Antibody variants against Shewanella FliT

The target was FliT from Shewanella, a flagellar biosynthesis chaperone for FliD. The site was a helical surface where leucine and valine side chains lay among glutamates and other polar residues.

Target sequence: MKQLNELNELNITLSDTLNQLTRIPAEYPQTDELVSNLQVLVGERQLLLNVLVADASMTDADYLQCQLDLTKEFTIKANHIMADRQALLHAGSKNKRQISVYETIDSNR

Starting antibody Fv: VH: QVQLQESGPGLVKPSETLSLTCTVSGFSSSRGLVHWVRQAPGKGLEWLGVILHKGSAAYNTPFTSRLTISVDTSKNQFSLKLSSVTAADTAVYYCARTDGPNRYHWGQGTLVTVSS VL: EIVLTQSPDFQSVTPKEKVTITCRASQSVGSSLHWYQQKPDQSPKLLIKHASTLVSGIPSRFSGSGSGTDFTLTINSLEAEDAATYYCQQSGGVAWTFGQGTKLEIK

Predicted complex (target, then binder):
Amino acid sequence: MKQLNELNELNITLSDTLNQLTRIPAEYPQTDELVSNLQVLVGERQLLLNVLVADASMTDADYLQCQLDLTKEFTIKANHIMADRQALLHAGSKNKRQISVYETIDSNR
Amino acid sequence: QVQLQESGPGLVKPSETLSLTCTVSGFSSSRGLVHWVRQAPGKGLEWLGVILHKGSAAYNTPFTSRLTISVDTSKNQFSLKLSSVTAADTAVYYCARTDGPNRYHWGQGTLVTVSS
Amino acid sequence: EIVLTQSPDFQSVTPKEKVTITCRASQSVGSSLHWYQQKPDQSPKLLIKHASTLVSGIPSRFSGSGSGTDFTLTINSLEAEDAATYYCQQSGGVAWTFGQGTKLEIK
Repeated sequence: MKQLNELNELNITLSDTLNQLTRIPAEYPQTDELVSNLQVLVGERQLLLNVLVADASMTDADYLQCQLDLTKEFTIKANHIMADRQALLHAGSKNKRQISVYETIDSNR
Repeated sequence: QVQLQESGPGLVKPSETLSLTCTVSGFSSSRGLVHWVRQAPGKGLEWLGVILHKGSAAYNTPFTSRLTISVDTSKNQFSLKLSSVTAADTAVYYCARTDGPNRYHWGQGTLVTVSS
Repeated sequence: EIVLTQSPDFQSVTPKEKVTITCRASQSVGSSLHWYQQKPDQSPKLLIKHASTLVSGIPSRFSGSGSGTDFTLTINSLEAEDAATYYCQQSGGVAWTFGQGTKLEIK
């Protein structure tokens, strides 16, 4: 029960973080913190899911299917966000001889 | 800046419970994972387990029957209890915090010797 | 369990030379592979995160490469202060695992 509440609250926070990242252009500096927060939330969610799946008292198949569906949704959204950021880094590299108008937006990738 | 400090008794008798505390100070965020790792003298690093700030924890398989990791969020303190210790549990014990794959903070470690 | 195997276990190296240490994972960890330096009586110090990202404050002579199962730590022009034990660590799942370590000594 307590672990289900933690996972439900975390899912809300993770979804909100993904939605903010979708609305903010990838070149904006505040996305660096949001991406870092997203990565933390994914790690915490992996731990909670690991604990939940190992719990012998967890028998709610519909709830577990819901979590699989959310994992797919979160993964798709995260992949799009990371692809946009990676494309921005590649665009900056390709255009270096034209102008240096692109700052280093995110040196992580 | 986030800092971690392990504390506890340096000497524990065989068959007793080893009890350590990791205090997190500096910049405080409630998010992130705290891991416990140990290193026996002259040996490599061994992962013990992990906990998130709300108390959900996972353990390395050999330790599941003896190890409890817990948290007091009001004090930013993480605790490790390892029961039924033997000389094989003599090690330097570390806590380490991750608040993302890009941010890792390790404590200085504390030596615990198991000896009669 | 994901097993990490480092090569070599030990190497004695002349200053200014290039050193290469490898880490092989028993299954893919993507880019979730990190490198640590540990000197005697010290905690491990993170050098490289996510296979290839140099940690702030680490000298540029350190670099990392690889993905999936095969990873390399390179020290370009070894300095005396680089004598230490080096570990790889994976975080691809909830449980961490570490390589057995590679000890570097200076000739």

Numbering is sequential along each chain and follows no antibody scheme. At the start, the heavy-chain loops met target E6, E9 and the stretch from S36 to L48, while light-chain V94 rested against target Q46 and L47. Every structure, and every gain, loss or lack of effect described here, was computed rather than measured. Each mutant was made from the working design, the best so far, and compared with it.

1. The first mutant combined heavy-chain G55K in CDR-H2 with P101L and N102S in CDR-H3. G55 had grazed target E6, while P101 had rested against target Q39 and N102 had just reached it. The set was expected to reduce affinity sharply and was dropped. No reliable pose emerged. Losing a flexible glycine and a rigid proline together may have altered the shapes of both loops.

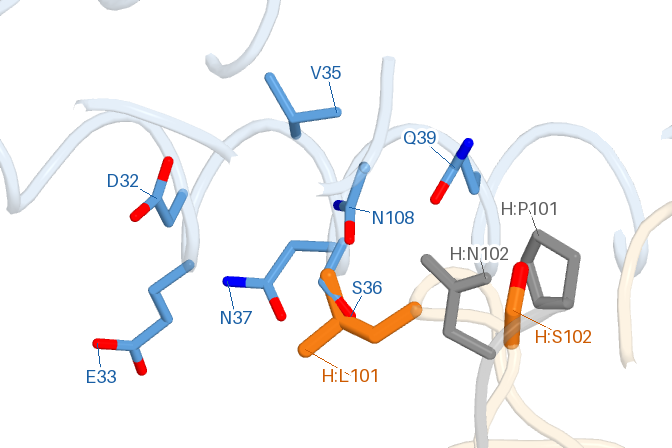
Heavy-chain P101L and N102S, laid onto the earlier design's pose near target V35, S36 and Q39, with old side chains gray, new ones orange and target residues blue. Only one of the repeated predictions is pictured each time, with dashes for its possible hydrogen bonds; only those that persist from model to model count as bonds in the text.

2. Heavy-chain G32R, D99L and R103E came next. In CDR-H1, G32 had made a backbone hydrogen bond to target E44; in CDR-H3, D99 had brushed target S36 and V40, and R103 had hydrogen-bonded to S36. A large reduction in affinity was expected, so the starting design stayed. The antibody could not be placed with confidence. Crowding at position 32 or the rearranged charges could have been responsible.

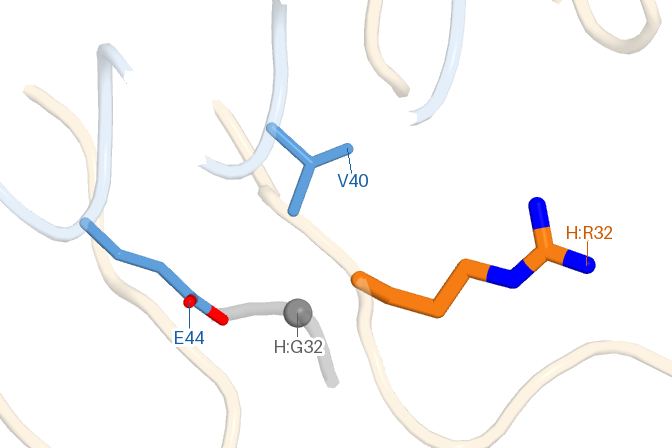
Heavy-chain G32R with target V40 and E44.

3. Heavy-chain L52H, S56W and A58L all fell in CDR-H2. L52 had lain against target L47 and L48, S56 had hydrogen-bonded to target E6, and A58 had skimmed target L47 and N50. Expected to enhance affinity, this mutant became the working design. H52 hydrogen-bonded to target E44, and L58 met target L47 and N50. W56 kept a bond to E6 and spread across target L10, E44, L47 and L48. The pose shifted, costing CDR-H1 some contacts with target L41 and E44. Burying the leucine patch probably outweighed that loss, though no single change could be credited.

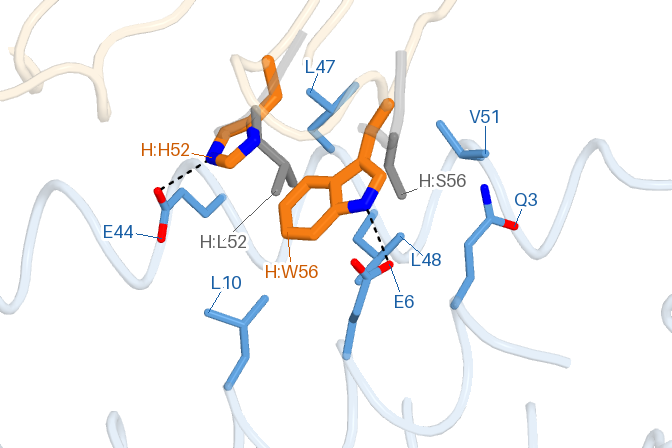
Heavy-chain S56W and L52H with target E6, L10, E44, L47 and L48.

4. Heavy-chain H52S and W56S replaced the histidine bonded to target E44 and the tryptophan covering target E6 and the leucine patch. Affinity was expected to stay about the same, and the working design was kept. Both serines made only glancing contacts, but in a shifted pose heavy-chain G32 and L33 regained target E44, and heavy-chain V50 met target L47. These contacts may have compensated for the missing rings.

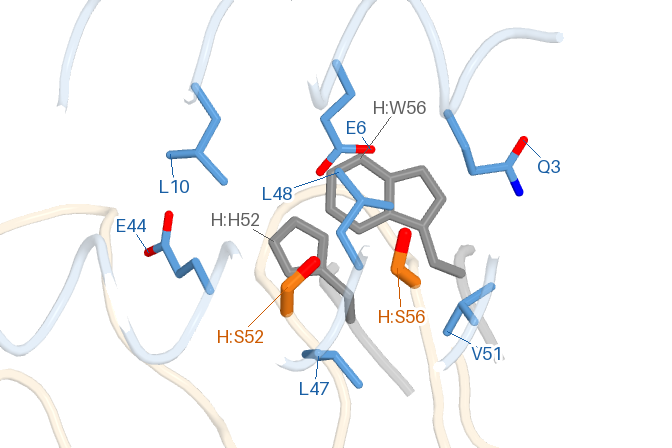
Heavy-chain W56S and H52S with target E6, L10, E44, L47 and L48.

5. Heavy-chain P101M was paired with light-chain G92Y in CDR-L3. The proline had leaned on target Q39, whereas the glycine had no stable partner. The pair was expected to reduce affinity and was not kept. M101 only grazed target S36, and Y92 target Q46, suggesting that the larger side chains did not replace the proline's close fit.

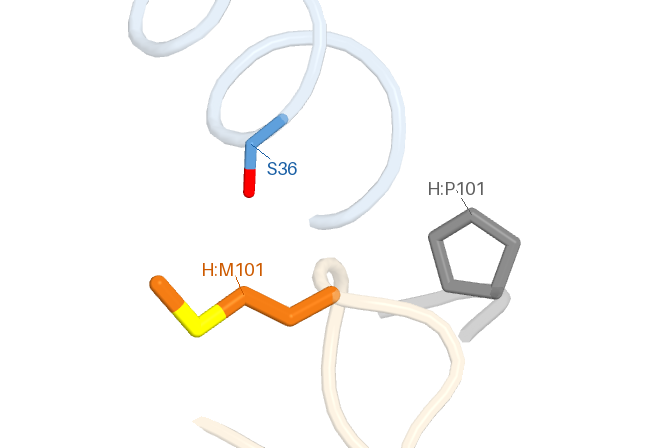
Heavy-chain P101M near target S36, with the old binder laid onto the new pose.

6. Heavy-chain W56N exchanged the ring over target E6, E44 and the leucines for a small amide, while light-chain G92S altered a residue without lasting contact. This mutant was rejected, with affinity expected to fall steeply. It gave no dependable pose. Lost hydrophobic cover was a possible cause, but an incomplete one, since serine at position 56 had been tolerated alongside H52S.

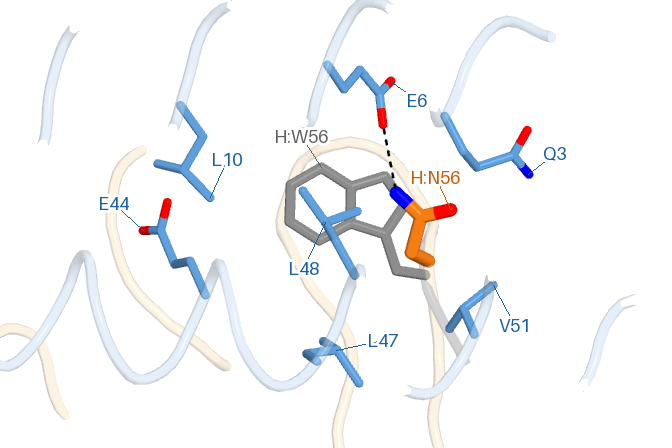
Heavy-chain W56N with target E6, L10, E44, L47 and L48.

7. Heavy-chain R31Y and P101D were combined with light-chain G92T. R31, in CDR-H1, had formed a salt bridge with target E44, P101 had contacted target Q39, and G92 had no regular partner. Together they were expected to reduce affinity greatly and were discarded. The binding geometry was uncertain. Tyrosine cannot form the salt bridge, and an added aspartate may have suited this acidic surface poorly.

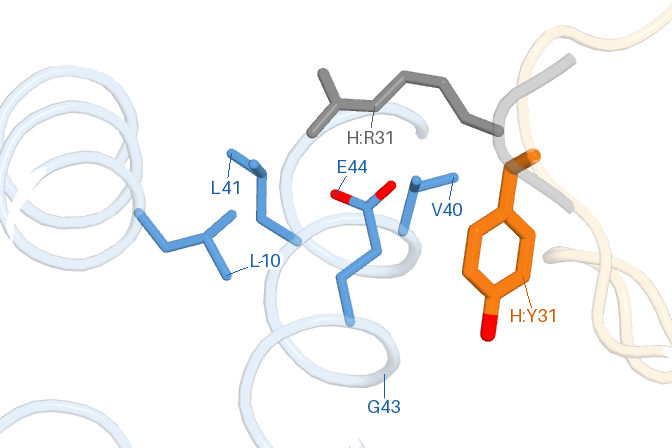
Heavy-chain R31Y with target V40, L41, G43 and E44.

8. Heavy-chain P101Q and light-chain V94L changed the proline against target Q39 and the CDR-L3 valine against target Q46 and L47. Much lower affinity was expected, and neither change was retained. With no trustworthy pose, the cause remained open. Both old residues were compact and restricted the backbone, so longer, more mobile replacements may have fitted less well.

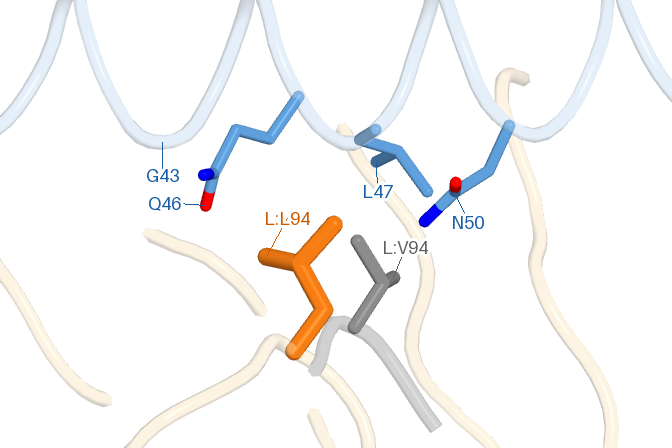
Light-chain V94L with target G43, Q46, L47 and N50.

9. Heavy-chain R31F and L58S replaced the arginine paired with target E44 and the leucine lying on target L47 and N50. The mutant was expected to reduce affinity severely and was set aside. No pose was convincing. Removing a charge pair and a nonpolar contact at once plausibly loosened two parts of the interface.

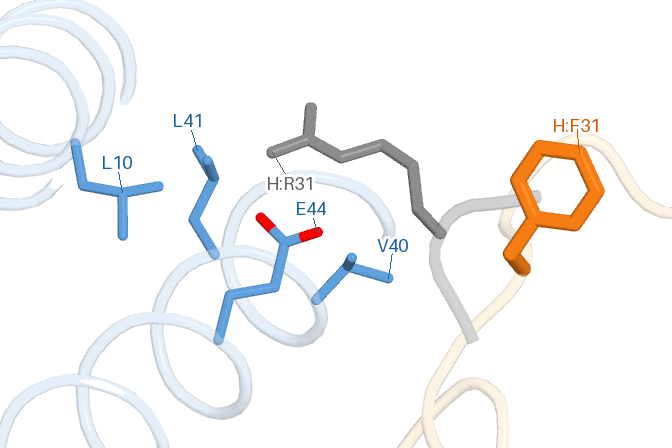
Heavy-chain R31F, laid onto the earlier design's pose, with target L10, V40, L41 and E44.

10. Heavy-chain A57V in CDR-H2 came with light-chain G93E in CDR-L3. A57 had just reached target V51, and G93 had no persistent contact. Expected affinity was essentially unchanged, so the working design stood. V57 still only brushed V51 and E93 found no partner, consistent with both lying at the margin of the interface.

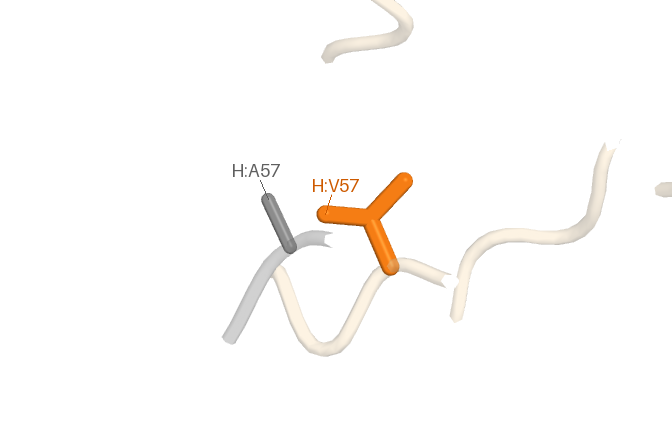
Heavy-chain A57V, with no target residue near enough to be drawn.

11. Heavy-chain H52S returned, now with light-chain S31Y in CDR-L1. H52 had hydrogen-bonded to target E44, while S31 had made no stable contact. The combination was expected to enhance affinity and was carried forward. Y31 reached target Q86, and S52 only skimmed target E44 and L47. As the pose shifted, heavy-chain W56 lost its hydrogen bond to target E6 but gained target V51, and light-chain V94 gained target G43. The tyrosine probably extended the interface, while the smaller serine may have let the antibody resettle.

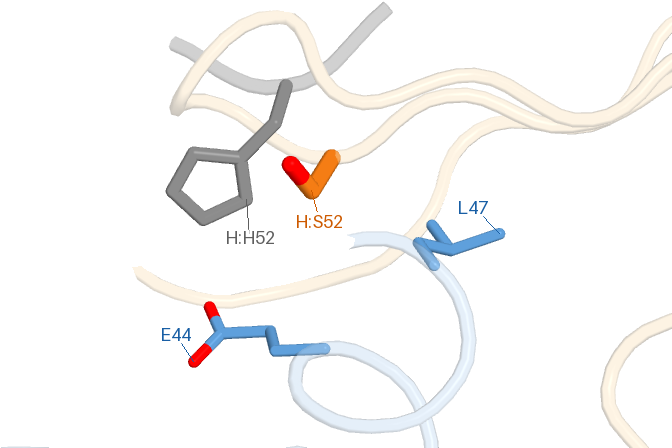
Heavy-chain H52S with target E44 and L47.

12. Heavy-chain A57T altered a residue now grazing target L47, and light-chain S32N a CDR-L1 residue without a regular partner. No appreciable effect on affinity was expected, and the pair was not adopted. T57 made a backbone hydrogen bond to target N50 and light-chain H50 gained a hydrogen bond to target Q39, while N32 stayed unengaged. Such bonds may do little more than replace those made to water.

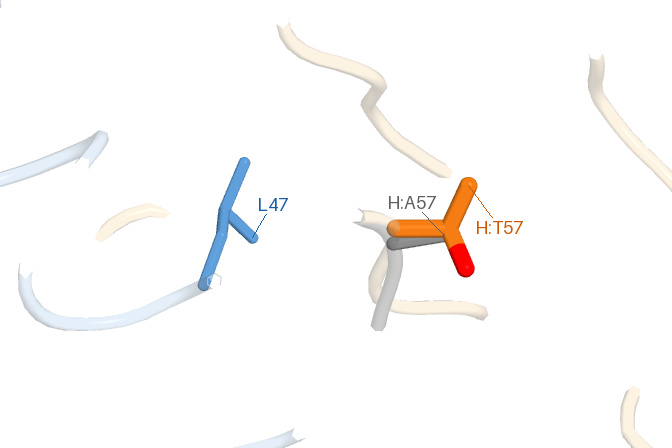
Heavy-chain A57T with target L47.

13. Heavy-chain L33N in CDR-H1 was joined by light-chain V94Y. Both old residues had sat against target G43, with V94 also covering target Q46 and L47. A steep drop in affinity was expected, leaving the working design in place. The complex could not be modelled reliably. Glycine leaves a shallow spot on a helix, which a polar amide and a bulky ring may have fitted less well than the aliphatic pair.

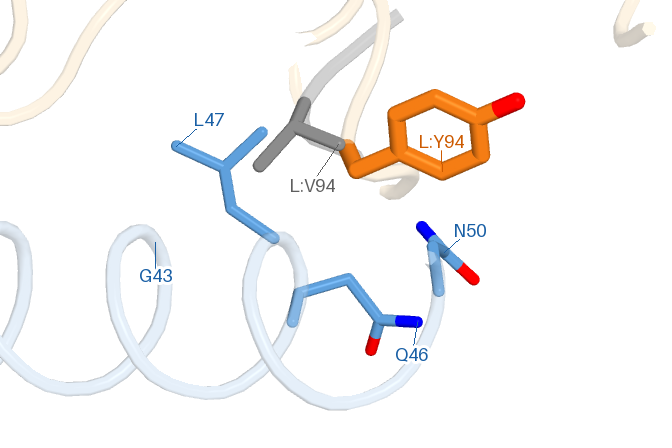
Light-chain V94Y with target G43, Q46, L47 and N50.

14. Heavy-chain T98N in CDR-H3 was tried with light-chain S32N; neither old residue had consistently touched the target. This mutant was expected to enhance affinity and became the working design. N98 made no lasting contact, and N32 only brushed target Q39. Elsewhere, heavy-chain D99 settled against target V40 and heavy-chain R103 against target S36, while heavy-chain P101 left Q39. The asparagines' own contacts did not explain the gain, which may have come from an adjustment of CDR-H3.

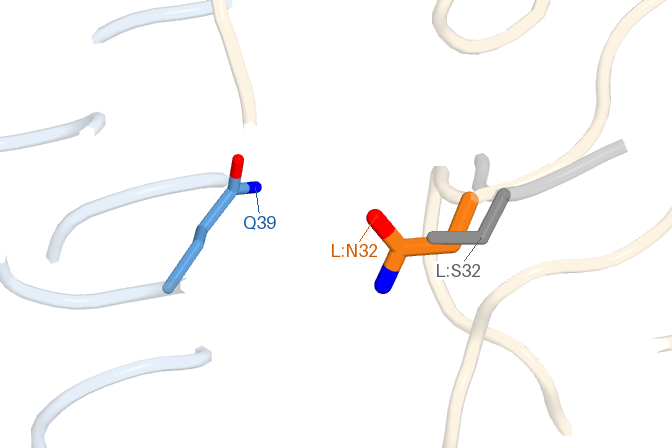
Light-chain S32N with target Q39.

15. Heavy-chain R31H and W56F were combined with light-chain H50S in CDR-L2. R31 had touched target V40 and paired with E44, W56 had covered the leucine patch, and H50 had made a backbone hydrogen bond to target Q86. Affinity was expected to be greatly reduced, and the mutant was dropped. In the shifted pose, H31 hydrogen-bonded to E44, F56 lay against target K2, Q3, E6 and L48, and S50 was disengaged. Light-chain Y31 also lost target A83 and Q86. New heavy-chain contacts with target E44 and E6 apparently could not offset the lost salt bridge, leucine cover and light-chain contacts.

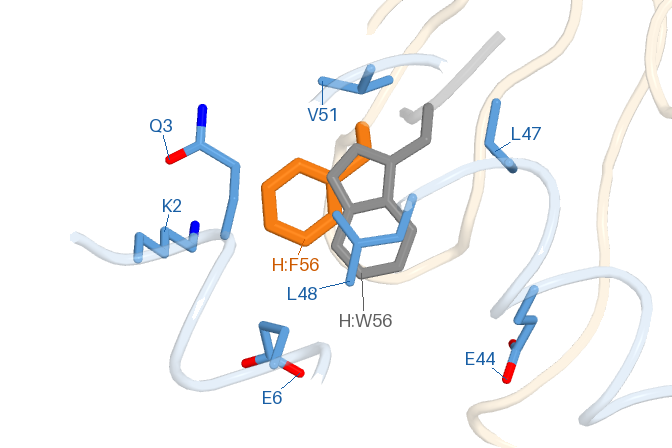
Heavy-chain W56F with target K2, Q3, E6, L47 and L48.

16. Heavy-chain R31W and G100K replaced the arginine at target V40 and E44 and a CDR-H3 glycine with a backbone hydrogen bond to target Q39. They were expected to reduce affinity and were not kept. W31 had no stable contact, while K100 formed a salt bridge with target E33. The pose moved, and CDR-H3 lost its packing against target V35, S36 and V40, probably a greater cost than the new charge pair repaid.

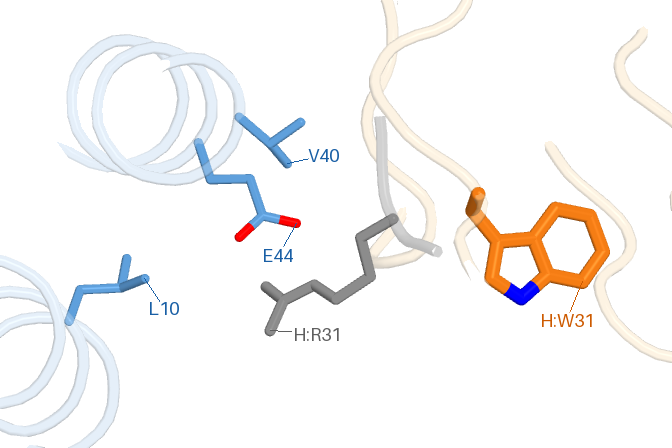
Heavy-chain R31W with target L10, V40 and E44.

17. Heavy-chain G32Y and K54S changed a glycine grazing target V40 and a CDR-H2 lysine salt-bridged to target E6. Reduced affinity was expected, so the working design remained. Y32 still only grazed V40, and S54 hydrogen-bonded to E6. In the shifted pose, heavy-chain W56 left target L10 for Q3 and a bond to E6, and heavy-chain L58 met target L47. Heavy-chain P101 lost target V35, and light-chain T53 its bond to target Q86. Those losses and the missing salt bridge probably outweighed the gains.

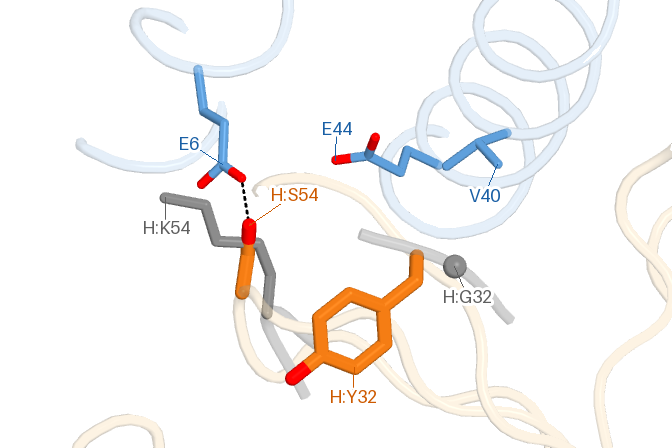
Heavy-chain K54S and G32Y with target E6, V40 and E44.

The best design overall was mutant 14, carrying heavy-chain L52S, S56W, A58L and T98N and light-chain S31Y and S32N. It was expected to enhance affinity greatly over the start, and its interface was predicted with moderate confidence.

Final design: VH: QVQLQESGPGLVKPSETLSLTCTVSGFSSSRGLVHWVRQAPGKGLEWLGVISHKGWALYNTPFTSRLTISVDTSKNQFSLKLSSVTAADTAVYYCARNDGPNRYHWGQGTLVTVSS VL: EIVLTQSPDFQSVTPKEKVTITCRASQSVGYNLHWYQQKPDQSPKLLIKHASTLVSGIPSRFSGSGSGTDFTLTINSLEAEDAATYYCQQSGGVAWTFGQGTKLEIK

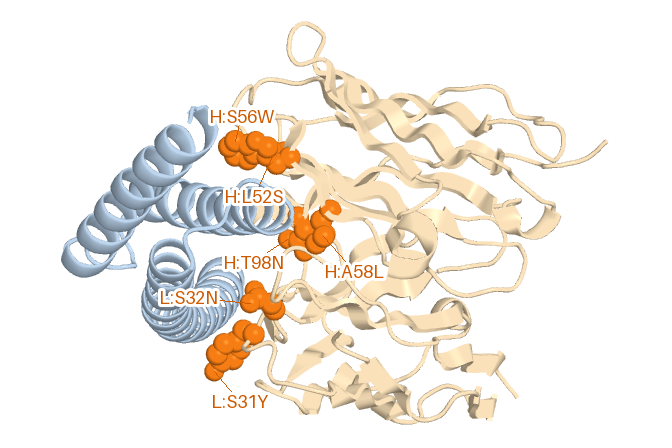
The whole final complex, with the target pale blue, the binder pale orange and side chains that differ from the start as orange spheres.

The predictions favored a binder that covered FliT's nonpolar patch and met the nearby glutamates with positive charges. Heavy-chain W56 supplied a broad ring over target L10, L47, L48 and V51, although one mutant with serine there fared about as well as its parent. Heavy-chain R31, K54 and R103 paired with target E44, E6 and E33, respectively. Aliphatic side chains at heavy-chain L33 and V50 and light-chain V94 suited the surface around target G43 and L47, while heavy-chain D99, G100 and P101 fitted against target V40, Q39 and V35. Aromatic light-chain Y31 reached target A83 and Q86, with polar light-chain H50, S52 and T53 hydrogen-bonding to Q86.

The predictions went against every mutant that replaced heavy-chain R31 or P101, or enlarged heavy-chain G32 or light-chain V94. Those changes always came with others, so their individual effects remained uncertain, but the pattern favored keeping the arginine's charge and the compact residues that lay close to the helix.